# A nanobody against the helical face of an Hpt domain

The surface that the nanobody covers on the Hpt domain protein of Marinomonas spartinae is mostly helical, with leucine, methionine and valine side chains lying among polar ones. The structures and changes in binding described here are a computational model's predictions rather than experimental observations.

Target sequence: MSEIDQNALSSLITMLDKNMVNEVRLVFEQDCQEKMALLEFAWEQQDLATVAEICHALKSSSGNLALLSLSKDFEMLEKAARKAQTEHFPLPNNLNAIKAHVSRALNDLNVYFEQTH

Starting nanobody sequence: QVQLAESGGGLVQPGGSLRLSCSASGGISSVIVMGWYRQAPGKQRELVASILVALPGFTNYADSVKGRFTISRDNVEKRVYLEMNNLKPEDTAVYYCNALAGRTEYWGQGTQVTVSS

Numbering runs sequentially along each chain and follows no antibody scheme. Each mutant is made from, and compared with, the best design so far, called the template.

## Hydrophobic contacts of CDR3 and CDR2

L100Q replaces a CDR3 leucine that rests against target Ser11 and Leu12. The mutant is a poorer predicted binder. The model cannot place it reliably, but a polar amide probably suits this patch less well than leucine's hydrocarbon.

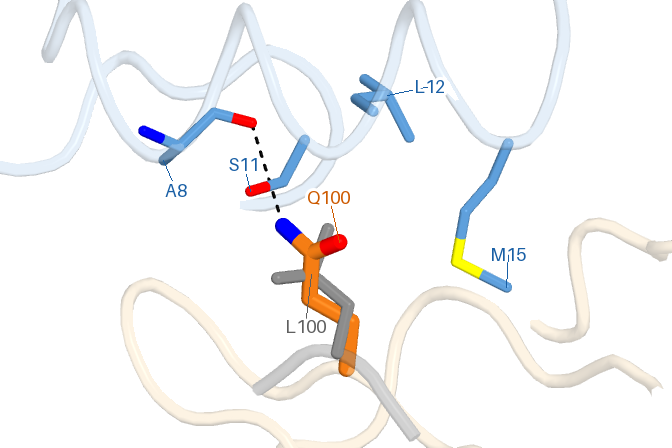
L100Q beside target Ser11, Leu12 and Met15, with the old side chain gray, the new one orange and target residues blue. Dashes in these pictures mark polar contacts in a single prediction; some don't hold up in repeat predictions, and the text doesn't count them.

F58W enlarges the CDR2 ring that lies across target Met20, Glu23 and Val24. The substitution is predicted to be damaging. No dependable pose emerges, though the indole may be too broad for the space that phenylalanine occupies.

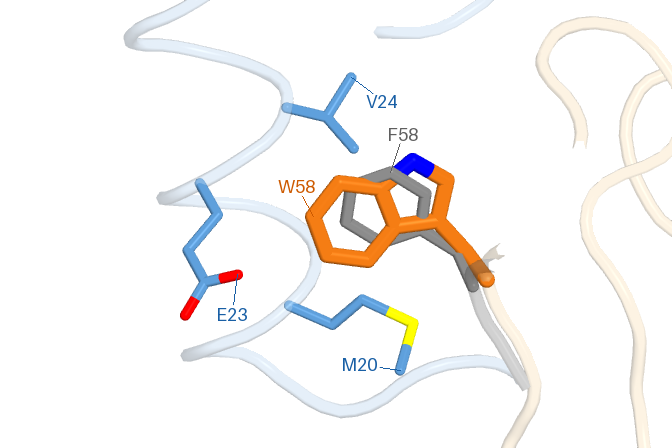
F58W with target Met20, Glu23 and Val24.

I51P/F58V/G102E exchanges the same ring for valine and alters binder Ile51 and Gly102, which graze target Leu16 and Ala8, respectively. By the model, this mutant is less likely to bind. Its contacts are uncertain, and lost aromatic packing, proline's backbone restraint or the added charge could each be responsible.

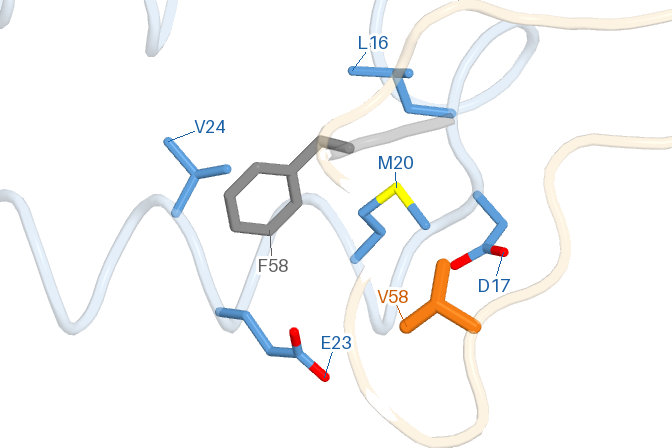
F58V laid onto the template's pose, near target Met20, Glu23 and Val24.

## Around target Met15 and Leu16

V33A/I51L/T59R shortens CDR1 Val33, which contacts target Met15 and Leu16, and changes CDR2 Ile51 and Thr59, which only brush target Leu16 and Met20, respectively. The result is a better predicted binder and becomes the template. Binder Ala33 keeps only the Met15 contact, while Leu51 and Arg59 remain peripheral. These contacts do not explain the gain, and no single substitution can be credited.

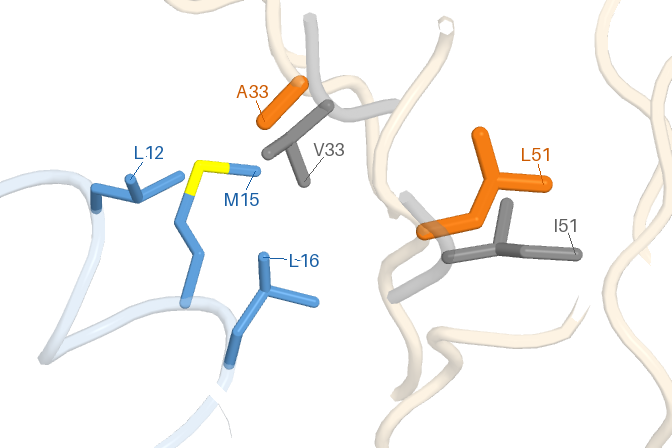
V33A and I51L with target Leu12, Met15 and Leu16.

A33E/L52V/G102F alters binder Ala33, on target Met15; Leu52, on target Leu16 and Val24; and Gly102, just within reach of target Ala8 and Leu68. The combination is predicted to be severely damaging. Its placement is unresolved, but a carboxylate beside methionine and a shorter side chain at position 52 both seem ill suited to this nonpolar surface.

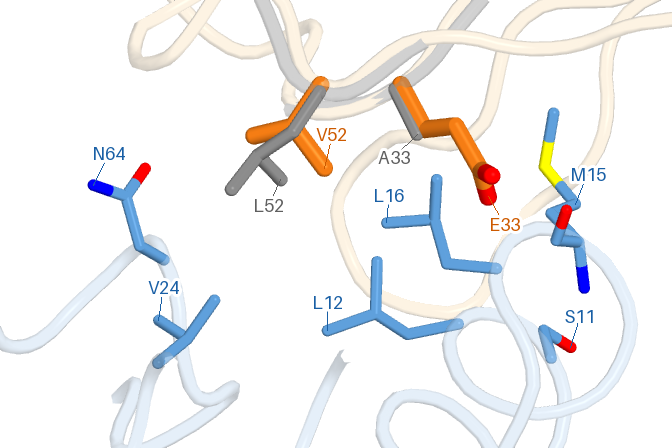
L52V and A33E superimposed on the template's pose, with target Met15, Leu16 and Val24.

L51W/L52R/R103P also replaces binder Leu52, along with Leu51, which skims target Leu16, and Arg103, which contacts target Leu68 and forms a salt bridge with Asp5. This mutant is a far poorer predicted binder, with no reliable pose. Plausibly, arginine brings charge into a hydrophobic site while proline removes the salt bridge and constrains CDR3.

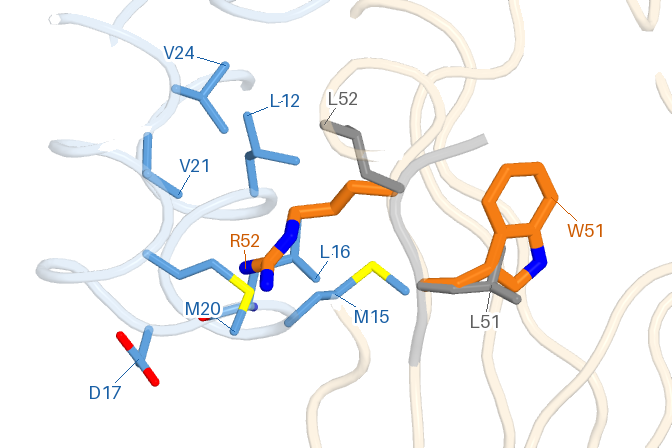
L52R and L51W laid onto the template's pose, near target Leu16, Met20 and Val24.

## The CDR3 and CDR2 flanks

G102L adds a side chain where the binder's glycine scarcely meets target Ala8 and Leu68. The model rates the mutant less likely to bind. Its contacts cannot be assigned; in this template, leucine may crowd the edge of the site or disturb a loop shape that glycine permits.

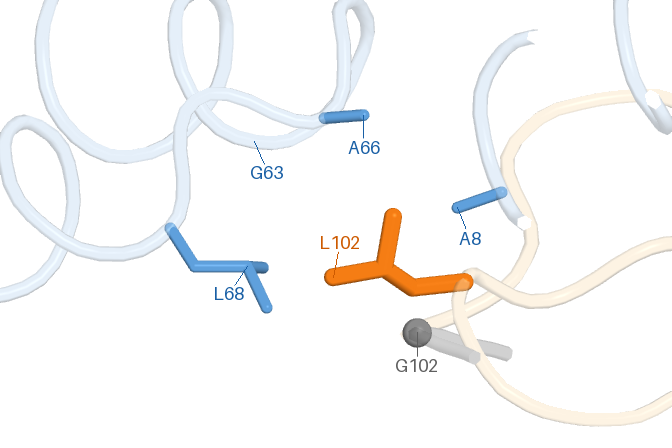
G102L with target Ala8, Gly63, Ala66 and Leu68.

F58Y adds a hydroxyl to the binder ring that now covers target Met20 and Val24. The change is predicted to be damaging and leaves the pose uncertain. Taken with F58W, it suggests a preference for a compact, wholly nonpolar ring.

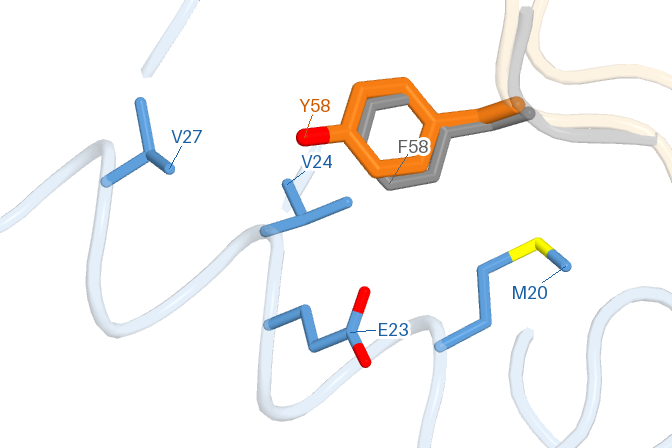
F58Y beside target Met20, Glu23, Val24 and Val27.

R59K/G102S/R103Y changes two marginal binder residues, Arg59 near target Met20 and Gly102 near target Ala8 and Leu68, together with Arg103, the partner of target Asp5. A much poorer predicted binder results. No trustworthy complex is obtained, but tyrosine cannot preserve the salt bridge, which may account for part of the loss.

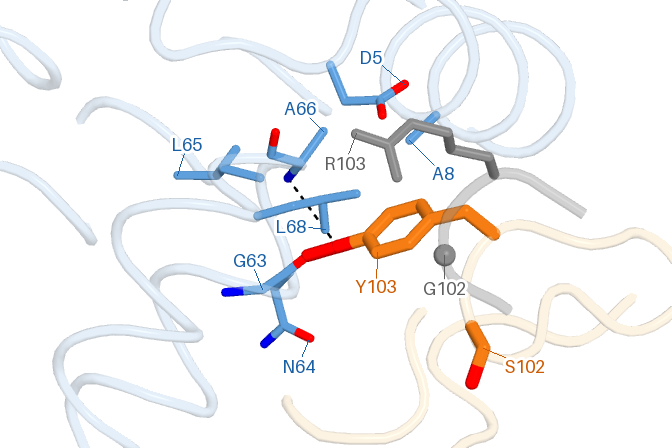
R103Y and G102S with target Asp5, Ala8 and Leu68.

## Between target Leu16 and Asn64

L52W enlarges the CDR2 leucine that sits on target Leu16 and Val24. The substitution is predicted to be advantageous and joins the template. Trp52 keeps both contacts, adds target Leu12, Met20, Val21, Asn64 and Leu65, and hydrogen-bonds to the Asn64 backbone. Binder Ile32 also gains target Asn64 and Ala66, and binder Ala33 gains Leu16. The indole probably fills space between the helices that leucine leaves open, with its NH supplying a polar anchor.

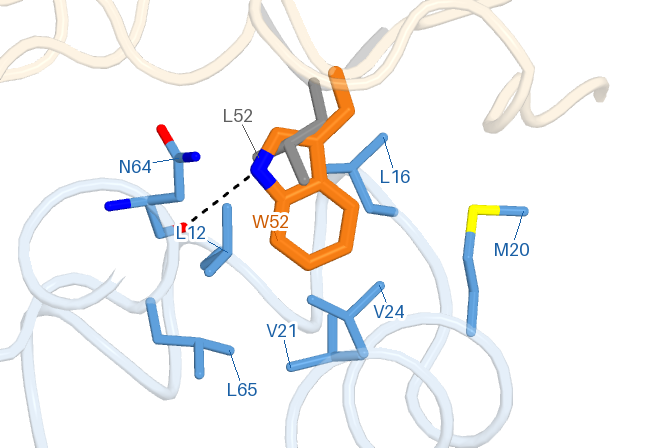
L52W among target Leu12, Leu16, Met20, Val21, Val24 and Asn64.

W52L/A54G/L55G reverses that substitution and strips the side chains from binder Ala54, which grazes target Asn64, and Leu55, which lies on target Val24. By the model, the mutant is far less likely to bind. Leu52 reaches only target Leu16 and Val24, both glycines merely brush Asn64, and binder Ile32, Ala33 and Arg103 lose target Ala66, Leu16 and Leu68, respectively. Reduced packing and a more flexible CDR2 are likely causes.

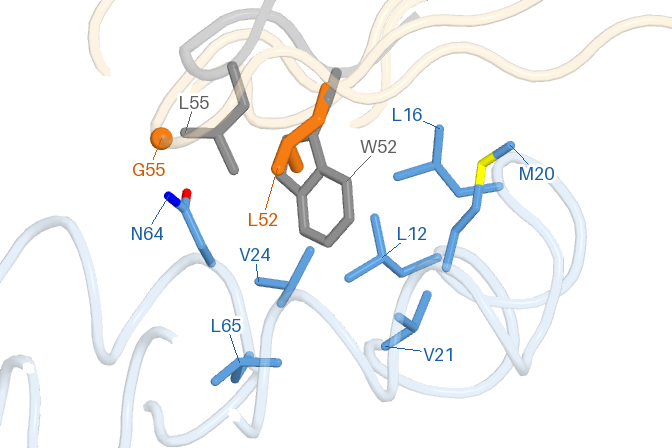
W52L and L55G with target Leu16, Val24 and Asn64.

I32F/S50G/G102L involves all three CDRs. Binder Ile32 contacts target Asn64 and Ala66, Ser50 lies against target Met15 and hydrogen-bonds to its backbone, and Gly102 skims target Ala8 and Leu68. This mutant is a better predicted binder, and all three substitutions are carried forward.

Phe32 spreads over target Gly63, Asn64, Ala66 and Leu68, whereas Gly50 gives up the hydrogen bond and Leu102 only grazes target Gly63, Leu68 and Ser71. Binder Tyr37, Leu55 and Leu100 gain target Thr14, Asn64 and Met15, respectively, while Ala33 loses its packing and Trp52 loses Leu65. Because G102L alone is predicted to be damaging in an earlier template, the benefit may come from the larger ring or from resettling around Gly50, although neither is tested separately.

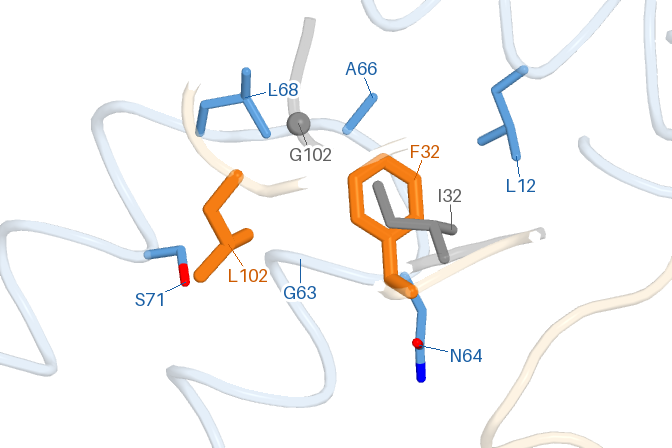
I32F and G102L with target Gly63, Asn64, Ala66, Leu68 and Ser71.

L51I/W52V/R59Q replaces the binder's extensively packed Trp52, plus Leu51, lightly touching target Met15 and Leu16, and Arg59, near target Met20. The set is predicted to be damaging. Val52 retains only target Leu16 and makes no hydrogen bond. Binder Phe32 trades target Gly63 and Ala66 for Leu12, and Leu55 loses Val24, although Phe58 and Arg103 regain target Glu23 and Leu68. Valine is probably too short to span the helices.

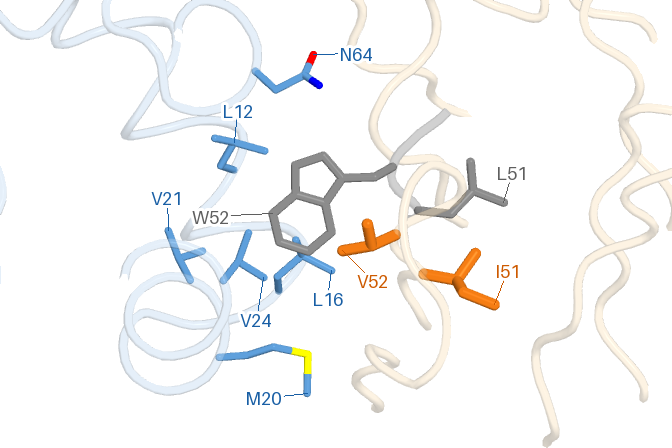
W52V and L51I near target Leu16, Met20, Val24 and Asn64.

## The contacts surrounding binder Trp52

G50F/L100F/R103S introduces rings at binder Gly50, close to target Met15 and Leu16, and at Leu100, which covers target Ser11, Leu12 and Met15. It also replaces Arg103, which has no persistent contact in this template. The mutant is a far poorer predicted binder. Its pose is undetermined, but two added rings may overcrowd the area around Met15.

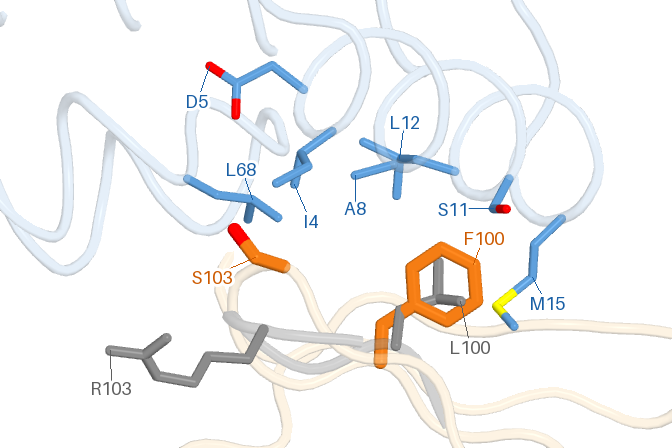
L100F and R103S superimposed on the template's pose, with target Asp5, Ser11, Leu12 and Met15.

L51W/F58W/E105R alters the binder's peripheral Leu51, its Phe58 on target Met20 and Val24, and its Glu105, which just reaches target Ser11. The model finds this mutant much less likely to bind and gives no firm placement. F58W is already unfavorable alone in the starting design, and the second indole or the charge reversal may add to the cost.

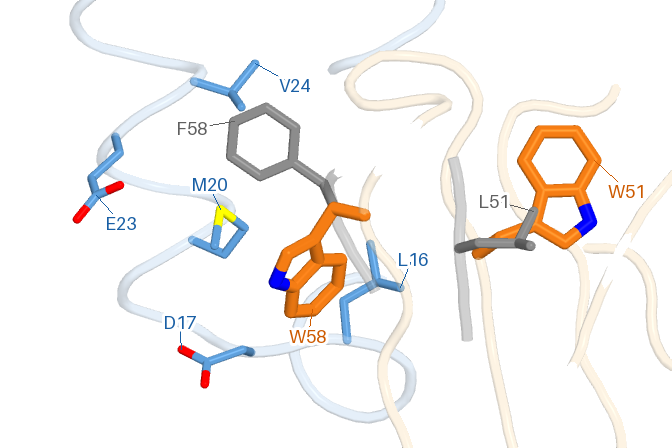
F58W and L51W with target Leu16, Met20, Glu23 and Val24.

L55N puts an amide of similar size in place of the CDR2 leucine that contacts target Val24 and Asn64. This single substitution is predicted to be highly damaging. The new contacts are unknown, but the result suggests that nonpolar cover of Val24 matters considerably.

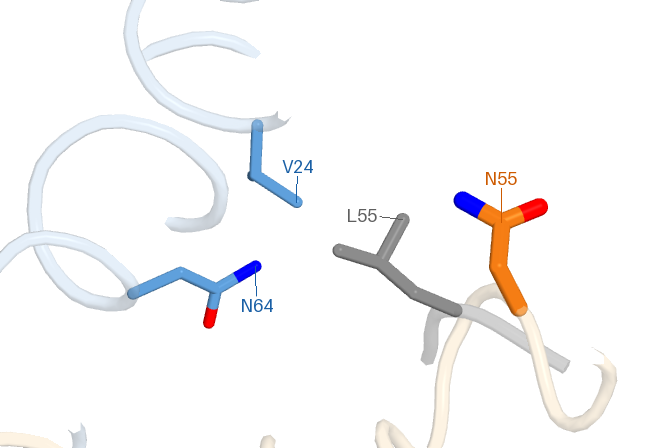
L55N beside target Val24 and Asn64.

G50M/W52Q/L102V changes binder Gly50, beside target Met15 and Leu16; Trp52, which reaches from target Leu12 to Asn64; and Leu102, at the rim near target Leu68. The outcome is a much poorer predicted binder without a settled pose. Glutamine can donate a hydrogen bond but lacks the indole's broad face, and methionine may not fit where glycine sits.

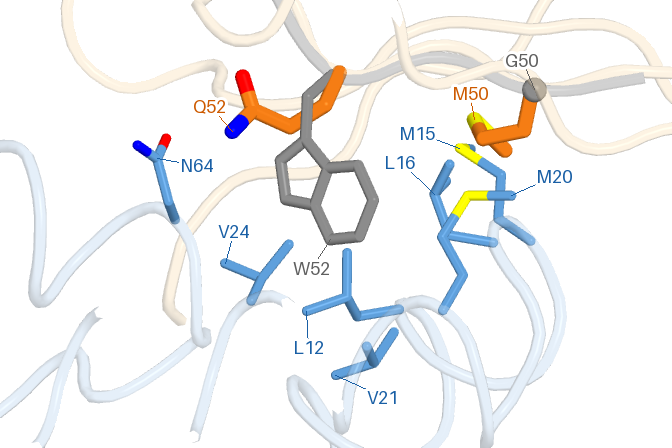
W52Q and G50M laid onto the template's pose, with target Met15, Leu16, Val24 and Asn64.

## The interface as a whole

The best design carries I32F/V33A/S50G/I51L/L52W/T59R/G102L. It is a far better predicted binder than the starting nanobody, and its interface is modelled with moderate confidence.

Its sequence is: QVQLAESGGGLVQPGGSLRLSCSASGGISSVFAMGWYRQAPGKQRELVAGLWVALPGFRNYADSVKGRFTISRDNVEKRVYLEMNNLKPEDTAVYYCNALALRTEYWGQGTQVTVSS

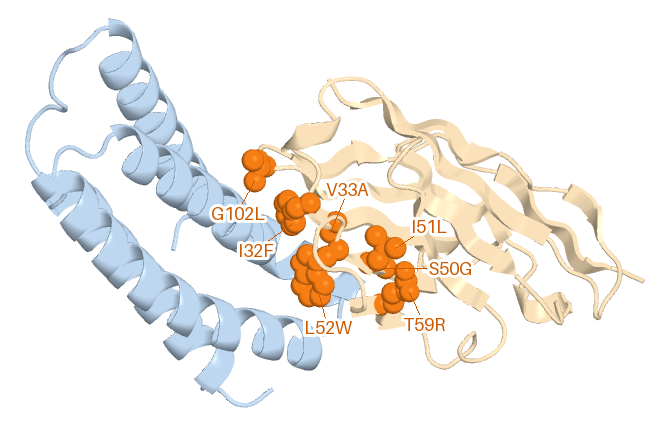
The final complex, with the target pale blue, the binder pale orange and side chains that differ from the start shown as orange spheres.

The predictions favor a closely fitted hydrophobic surface centered on tryptophan at binder position 52, the only substitution predicted to help in isolation, which combines broad packing with a hydrogen bond to the backbone of target Asn64. Around it they favor leucine at 55 and phenylalanine at 58 over target Val24, and leucine at 100 against target Ser11, Leu12 and Met15. Phenylalanine at 32 and small residues at 33 and 50 are supported only in combination. Binder Tyr37, Leu47, Asn60 and Asn98 complete the contacts with target Thr14 to Leu16, including a hydrogen bond from Asn60 to the Met15 backbone, but alternatives there are untested.

The predictions disfavor polar amides at 55 and 100, larger rings at 58, and smaller side chains in place of Trp52. On the weaker evidence of combined substitutions, they also argue against charge at 33 or 52 and added bulk at 50 or 51.